The target was a winged helix-turn-helix domain-containing protein from Bacillota, possibly a single domain of it.

Target sequence: MKFAIRDEMIHLPLKQFELVFELAKHPEQIFSREQLIEKIWGMDYDGFDRTVDVHIKRIRENLGHLPGFKVVTVRGLGYKVEVE

Starting antibody Fv: VH: EVQLQQSGPELVKPGASVKISCKASGYTFTKYAMNWVKQSPEKSLEWIGEMIPLVGKVTYNQNFKAKATLTVDQSSSTAYMQLKSLTSEDSAVYYCARLELYSTEDDDYGMDVWGTGTTVTVSS VL: DIQMTQSPASLSASVGATVTITCRTSENIDNELAWYQQRQGKSPQLLVYAASKLADGVPSRFSGSGSGTQYSLKINSLQSEDVARYYCQHTFSRPITFGGGTQLEIK

Modelled complex:
């Protein structure tokens, strides 16, 4: 999946793209792991407990250090993106 | 300078309650979770629970759900722990300790600042 | 709950020695492990986080290592001020749990 952030071309696997896109719809909004599982993997998902965490780790590895765009862990609450 | 200042020592009778305060200074209170830890006379450490002041969320260790209540006053940057129905087994030093809430890396930061400790002694 | 087995329970070594404290976990904690030093009568202080990263102001003679279920704290060139109790801790899941502690003394 190819797309642009801050004029940088980025390639992510589909699930990682869907996750970043969902977070980016509402910058600064904290999405719980449960909310993200339901939206990206569906309401019947019964898989690995840390699925979101693994995908966030891979997203951070693939995005690197983009100026003005950060995927933020909010410990105990979930994830958000910050955009400057 | 970042500080967590705890209330002073408590000497109490069995069955009583105490409320321990932990006043934060030198940092943005809502950027951290506040944790509470019990240190027994035998020096073992037990995590009691975590308060996230940003949203008021509390997570308890199952072993302390009936014993402890965690609250916060955001306007004074102060966290509180109330312990109820005290017995001699509750005699311990109690610490507050902060844990960073936000991270842009995969790393976990640990509890980087601890309070001064509050000794609770329950008379037999 | 994740069990944290710390060894040894006590340790005595000479000034200048290298000592190692180990922490074994009951399941993989993905390097979400911290080490604390507690001097007599004082609060714990963070030494190491994320298994291997030194906290600010910690002397470089301290180092953390390990992965999965096996972690170590190493103190090179032991000094008299290193007399303390040491704890490992995970933050991988809730409840957070601590190792039983290691008391370090100078011979």
């Amino acid at each position: 999946m190819k797309f642009a952030i801050r004029d940088e071309m980025i390639h992510l696997p589909l699930k990682q793209f869907e996750l970043v896109f969902e977070l980016a719809k509402h910058p600064e909004q904290i999405f719980s792991r449960e909310q993200l599982i339901e939206k990206i993997w569906g309401m019947d998902y019964d898989g690995f407990d840390r699925t979101v965490d693994v995908h966030i780790k891979r997203i951070r590895e693939n995005l690197g250090h983009l100026p003005g765009f950060k995927v933020v862990t909010v410990r105990g609450l979930g994830y958000k993106v910050e955009v400057e | 300078e970042v500080q967590l200042q705890q209330s002073g020592p408590e000497l109490v009778k069995p069955g009583a309650s105490v409320k321990i305060s932990c006043k934060a200074s030198g940092y943005t209170f809502t950027k951290y979770a506040m944790n509470w830890v019990k240190q027994s006379p035998e020096k073992s450490l037990e995590w009691i629970g975590e308060m996230i002041p940003l949203v008021g969320k509390v997570t308890y260790n199952q072993n302390f759900k009936a014993k402890a209540t965690l609250t916060v006053d955001q306007s004074s940057s102060t966290a509180y722990m109330q312990l109820k129905s005290l017995t001699s087994e509750d005699s311990a030093v109690y610490y507050c300790a902060r844990l960073e809430l936000y991270s842009t890396e995969d790393d976990d930061y640990g509890m980087d600042v601890w309070g001064t400790g509050t000794t609770v002694t329950v008379s037999s | 709950d994740i069990q944290m087995t710390q060894s040894p329970a006590s340790l005595s070594a000479s000034v200048g020695a290298t000592v190692t404290i180990t922490c074994r976990t009951s399941e993989n904690i993905d390097n979400e492990l911290a080490w604390y030093q507690q001097r007599q009568g004082k609060s714990p202080q963070l030494l190491v986080y994320a298994a291997s990263k030194l906290a600010d102001g910690v002397p470089s003679r301290f180092s953390g290592s390990g992965s999965g279920t096996q972690y170590s704290l190493k103190i090179n060139s032991l000094q008299s001020e290193d007399v303390a109790r040491y704890y490992c801790q995970h933050t991988f899941s809730r409840p957070i749990t601590f190792g039983g502690g290691t008391q370090l003394e100078i011979k």

The site comprised helical residues Ile56, Lys57 and Arg60, strand residues Lys70 to Val74, Leu77 and Lys80, and loop residues Arg50, Arg75 and Gly76. Target residues carry no prefix; antibody residues are marked H: (heavy) or L: (light) and numbered sequentially along each chain. All structures and outcomes were computed predictions, not laboratory measurements. Each round modified, and was compared with, the best design so far, the incumbent.

## Round 1

Introduced together into CDR-H3, H:p.Glu100Arg and H:p.Glu105Asp improved the predicted affinity. Position H:100 still only grazed Arg75, and H:105 kept its backbone hydrogen bond to Arg60. An unfavorable approach between H:Asp106 and Glu61 disappeared, which may have helped. Neither mutation could be credited alone, and both were carried forward.

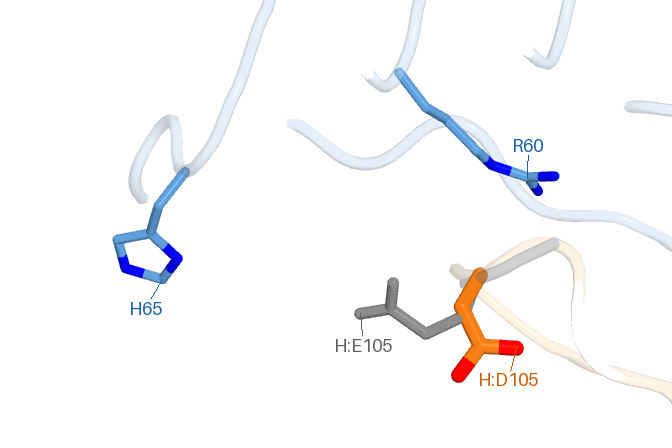
H:p.Glu105Asp with Arg60 and His65, showing the old side chain in gray, the new in orange and target residues in blue. Throughout, dashed lines are the polar contacts of just the one model drawn; the discussion ignores those that don't recur across predictions.

## Round 2

For H:p.Leu99Val in CDR-H3, the model expected binding to rise. The incumbent's leucine scarcely reached Arg75, whereas valine packed against it, and H:Glu50 gained a salt bridge to the same arginine. The shorter side chain plausibly let Arg75 settle beside that carboxylate. The mutation was retained.

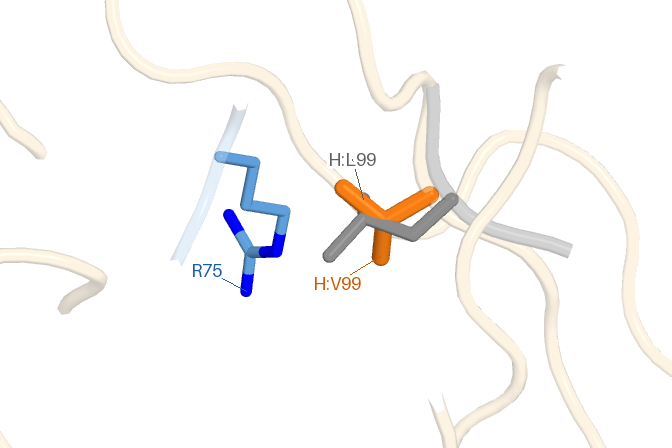
H:p.Leu99Val with Arg75.

## Round 3

The model suggested that L:p.Thr91Ser in CDR-L3 enhanced recognition of the target. Neither residue made a steady target contact, so the contacts left the gain unexplained. This design became the incumbent.

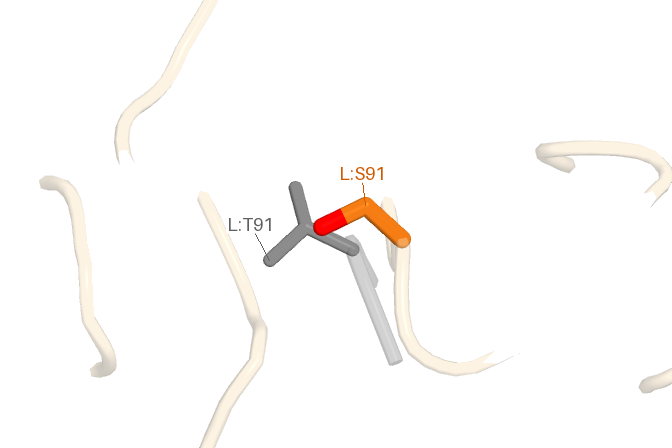
L:p.Thr91Ser, with no target residue near enough to draw.

## Round 4

Introduced into CDR-H3, H:p.Thr104Ala compromised the predicted affinity. The backbone hydrogen bond to Arg60 survived, but alanine lost the packing on Lys70, probably because it was too short. Threonine was kept.

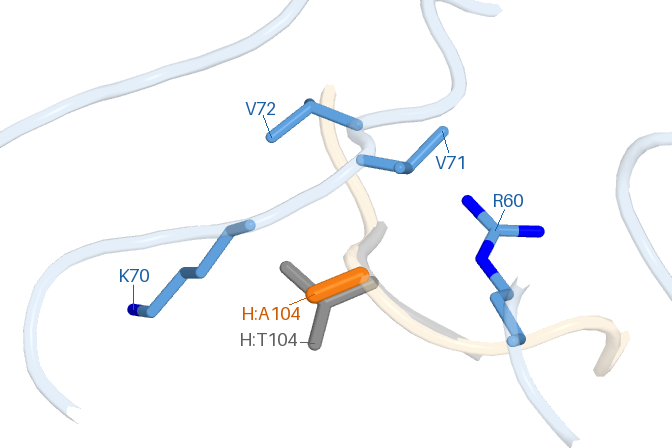
H:p.Thr104Ala with Arg60, Lys70, Val71 and Val72.

## Round 5

For H:p.Leu101Gln in CDR-H3, binding was expected to fall. Glutamine preserved the packing on Val74 and the main-chain pairing with Arg75, and added a hydrogen bond to that residue's backbone. However, it no longer packed on Arg75, suggesting that nonpolar contact was worth more here. Leucine stayed.

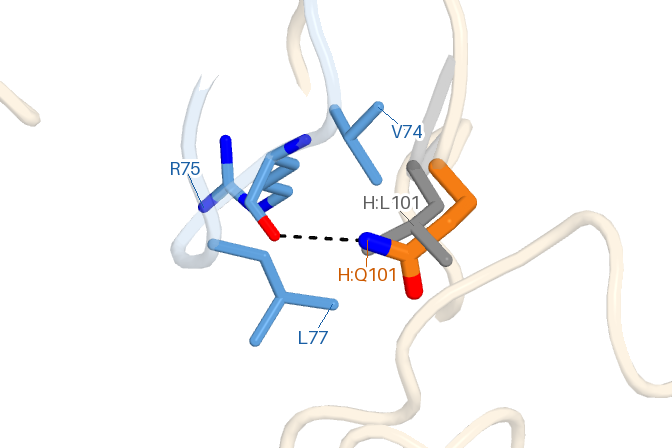
H:p.Leu101Gln with Val74, Arg75 and Leu77.

## Round 6

The model suggested that H:p.Val55Leu in CDR-H2 with H:p.Asp106Glu in CDR-H3 greatly hindered recognition. Leucine still packed on Leu77, but the longer glutamate lost aspartate's salt bridge to Arg60 and its packing on Lys57.

The interface also rearranged: H:Asp107 bonded to Arg60 and Thr73, and L:Asp30 to Lys57, while H:Ile52 left Gly76 and Leu77, and H:Asp105 lost its bond to Arg60. The mutations' effects could not be separated, and both were discarded.

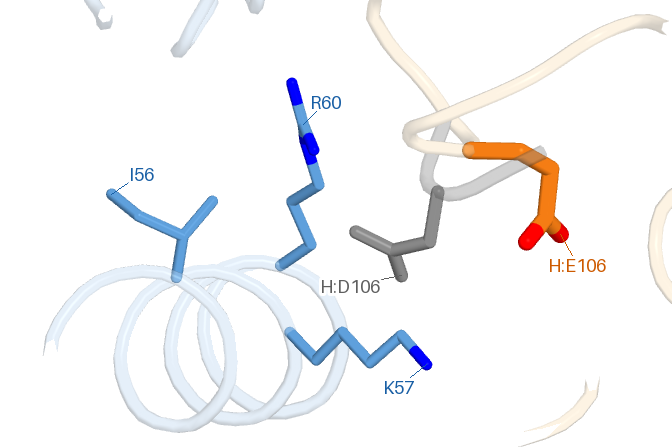
H:p.Asp106Glu with Ile56, Lys57 and Arg60.

## Round 7

Placed in CDR-H3, H:p.Tyr102Ile lowered the predicted affinity. Tyrosine had spanned Val72, Val74 and Lys80, whereas isoleucine reached only Val74. Hydrophobicity without the ring's breadth appeared insufficient, and the incumbent stood.

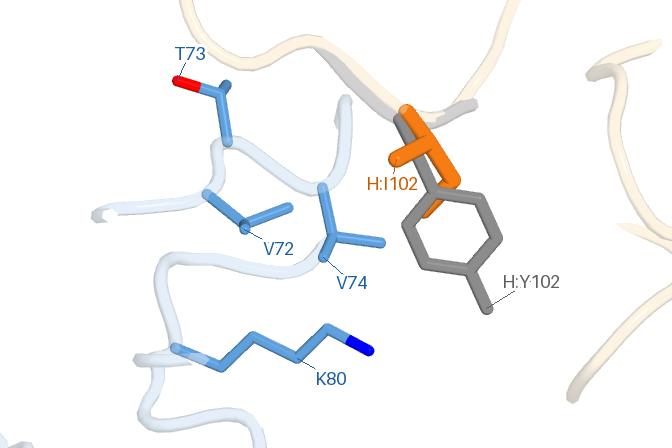
H:p.Tyr102Ile with Val72, Thr73, Val74 and Lys80.

## Round 8

For H:p.Ile52Asn in CDR-H2, the model expected binding to fall sharply. Isoleucine had packed on Gly76 and Leu77; the polar asparagine merely brushed Arg75 and Leu77. H:Leu101 also lost its packing on Val74 and Arg75, implying that isoleucine supported a wider hydrophobic patch. The mutation was dropped.

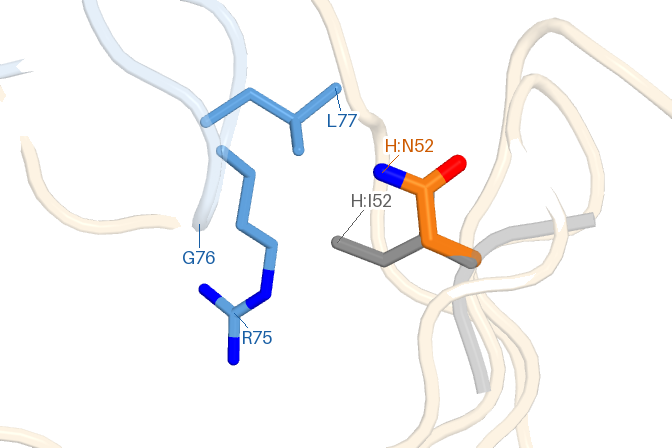
H:p.Ile52Asn with Arg75, Gly76 and Leu77.

## Round 9

The model suggested that H:p.Arg100Phe with H:p.Thr104Pro, both in CDR-H3, strongly hindered recognition. Position H:100 remained marginal to Arg75, while proline kept the backbone bond to Arg60 but, like alanine, lost Lys70.

H:Asp106 gained a hydrogen bond to Thr73 but left Lys57, H:Leu101 left Val74, and H:Asp105 lost its bond to Arg60. Proline may have distorted the loop, although phenylalanine could also have contributed. Neither was kept.

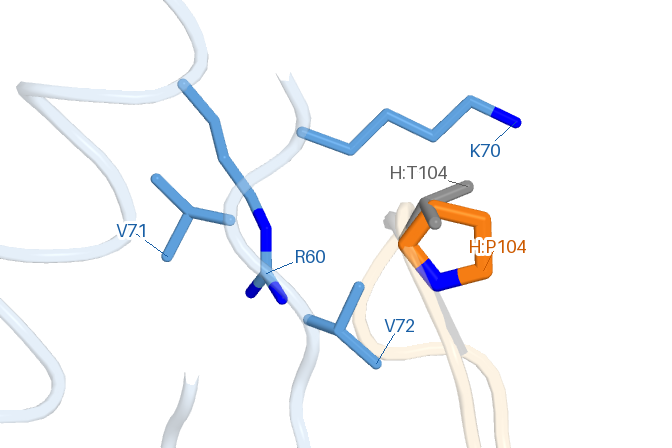
H:p.Thr104Pro with Arg60, Lys70, Val71 and Val72.

## Round 10

Introduced together, H:p.Tyr102Asp and the CDR-L1 mutation L:p.Glu32Gln severely compromised the predicted affinity. Aspartate still touched Val72 and formed a salt bridge with Lys80, but lost Val74 and lay near the like-charged Glu82. Neutral glutamine forfeited the salt bridge to Arg50, and L:Phe92 lost its backbone bond to that arginine. Either mutation could have driven the decline, and both were rejected.

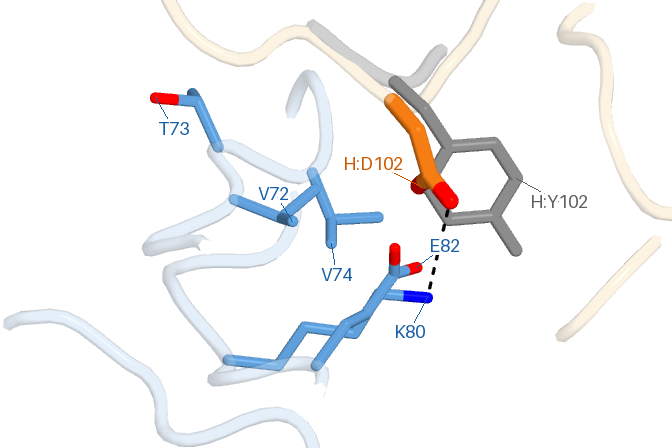
H:p.Tyr102Asp with Val72, Thr73, Val74, Lys80 and Glu82.

## Round 11

For L:p.Phe92Arg in CDR-L3, binding was expected to hold roughly steady. Arginine preserved the packing and backbone hydrogen bond with Arg50 despite bringing a like charge close, suggesting that the aromatic ring was dispensable. The incumbent was unchanged.

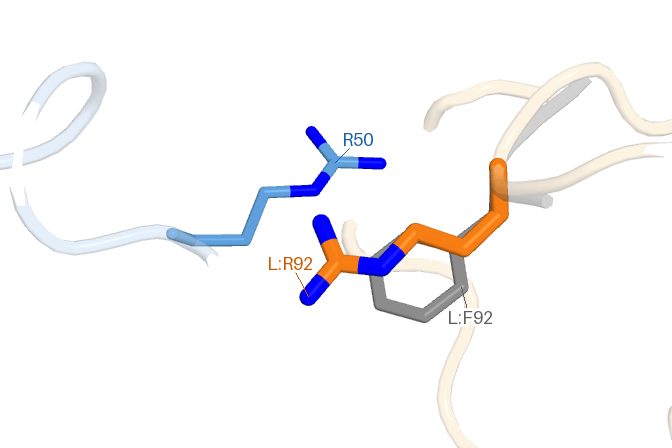
L:p.Phe92Arg with Arg50.

## Round 12

The model suggested that H:p.Ser103Trp in CDR-H3 greatly impaired recognition. The backbone bonds to Arg60 and Thr73 persisted, tryptophan added packing on Thr73 and Arg75, and H:Thr104 gained contact with Val72. These additions did not explain the decline, though the bulky ring may have strained the loop. Serine was retained.

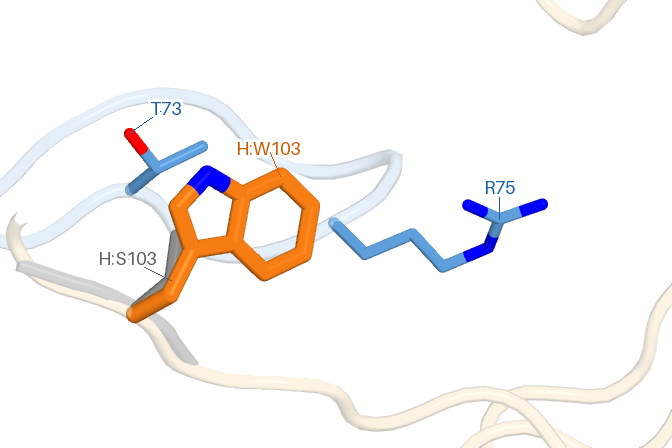
H:p.Ser103Trp with Thr73 and Arg75.

## Round 13

In combination, H:p.Arg100Gly in CDR-H3 and L:p.Arg94Lys in CDR-L3 reduced the predicted affinity. Glycine, like arginine, hardly contacted Arg75, and lysine left a positive charge near that same residue. The contacts revealed no cause, and neither mutation was adopted.

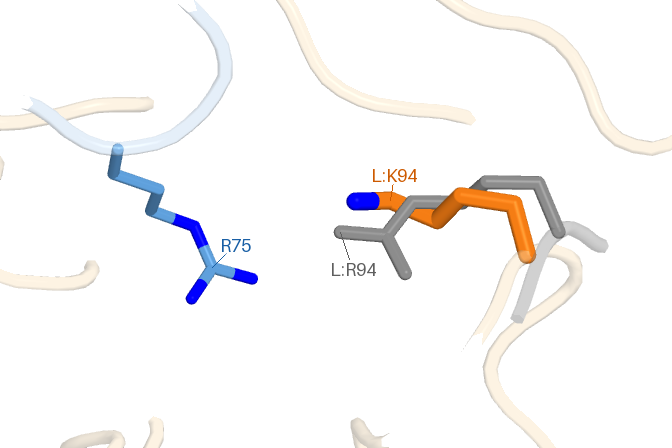
L:p.Arg94Lys with Arg75.

## Round 14

For H:p.Asp105Val in CDR-H3, the model expected binding to fall. The backbone bond to Arg60 remained, so no lost contact accounted for the result. An acidic side chain may simply suit this basic surface better. Aspartate stayed.

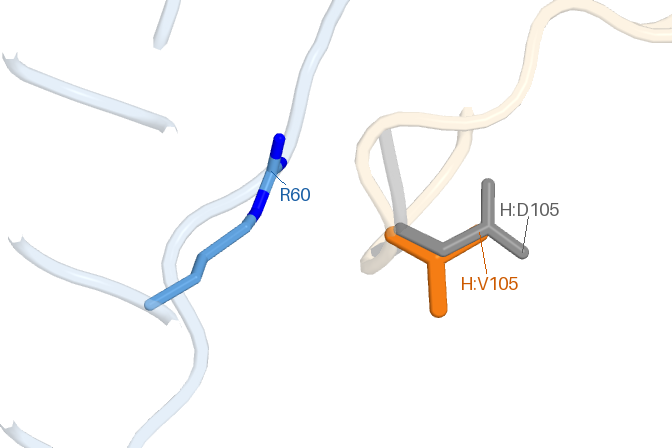
H:p.Asp105Val with Arg60.

## Round 15

The model suggested that H:p.Ser103Asp greatly hindered recognition. Both backbone bonds, to Arg60 and Thr73, survived. H:Thr104 gained packing on Val72 and H:Asp106 on Arg60, but H:Asp105 lost its bond to Arg60. Taken with tryptophan, this pointed to a position with little tolerance for side chains larger than serine. The mutation was discarded.

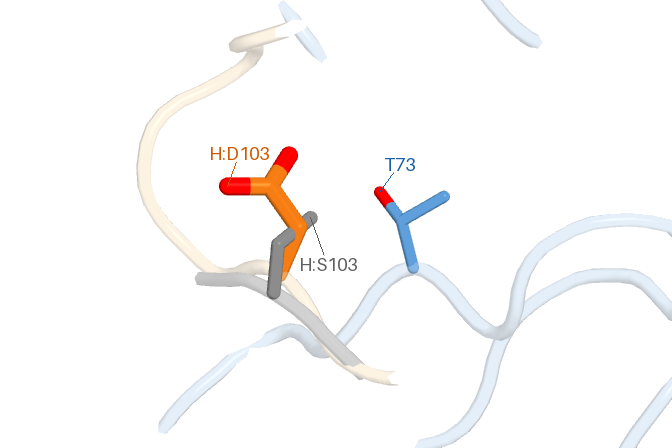
H:p.Ser103Asp with Thr73.

## Round 16

Introduced into CDR-H2, H:p.Val55Pro left the predicted affinity about the same. Proline packed on Leu77 as valine had, although H:Leu101 lost contact with Val74. Either compact nonpolar residue seemed adequate, and the incumbent stood.

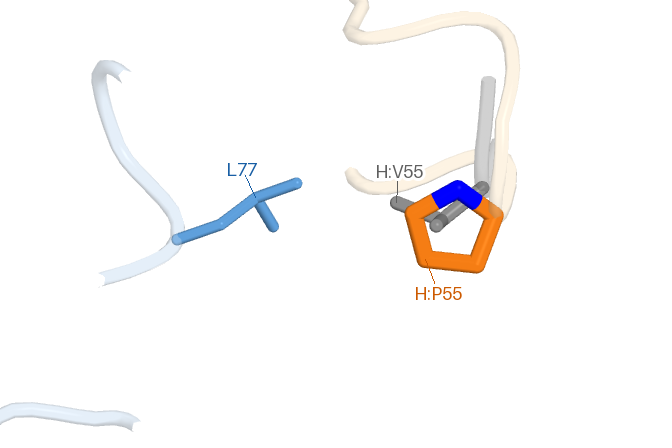
H:p.Val55Pro with Leu77.

## Final design

The best design was that of round 3, carrying H:p.Leu99Val, H:p.Glu100Arg, H:p.Glu105Asp and L:p.Thr91Ser. Its interface was modelled with confidence, and it was predicted to bind far better than the starting antibody.

Final sequence: VH: EVQLQQSGPELVKPGASVKISCKASGYTFTKYAMNWVKQSPEKSLEWIGEMIPLVGKVTYNQNFKAKATLTVDQSSSTAYMQLKSLTSEDSAVYYCARVRLYSTDDDDYGMDVWGTGTTVTVSS VL: DIQMTQSPASLSASVGATVTITCRTSENIDNELAWYQQRQGKSPQLLVYAASKLADGVPSRFSGSGSGTQYSLKINSLQSEDVARYYCQHSFSRPITFGGGTQLEIK

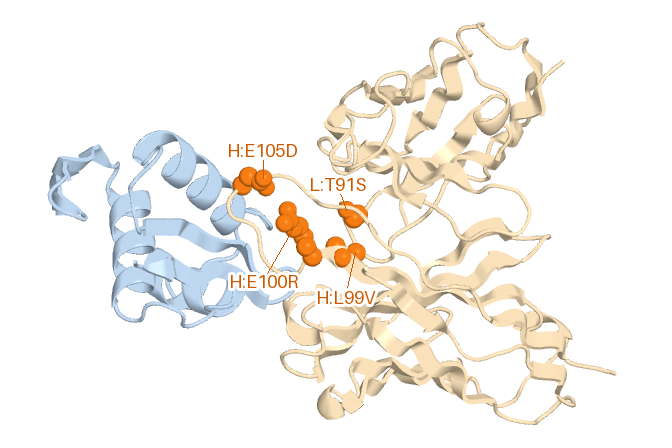
The final complex, with the target in pale blue, the binder in pale orange and side chains differing from the start as orange spheres.

## What the predictions favored

The predictions favored a CDR-H3 anchored by its backbone to Arg60, Thr73 and Arg75, with nonpolar packing alongside: H:Ile52 on Gly76 and Leu77, H:Leu101 on Val74 and Arg75, and the broad H:Tyr102 ring across Val72, Val74 and Lys80. They also preferred compact valine at H:99, small serine at H:103, threonine at H:104 to reach Lys70, aspartate over valine at H:105, and serine at L:91.

Acidic partners met the target's arginines: H:Glu50 and H:Asp108 at Arg75, H:Asp106 at Arg60, and L:Glu32 at Arg50, although none was mutated alone. H:55 tolerated proline and L:92 arginine. The predictions argued against polar replacements at H:52 and H:101, smaller side chains at H:102 and H:104, and bulk or negative charge at H:103, even where such changes added contacts.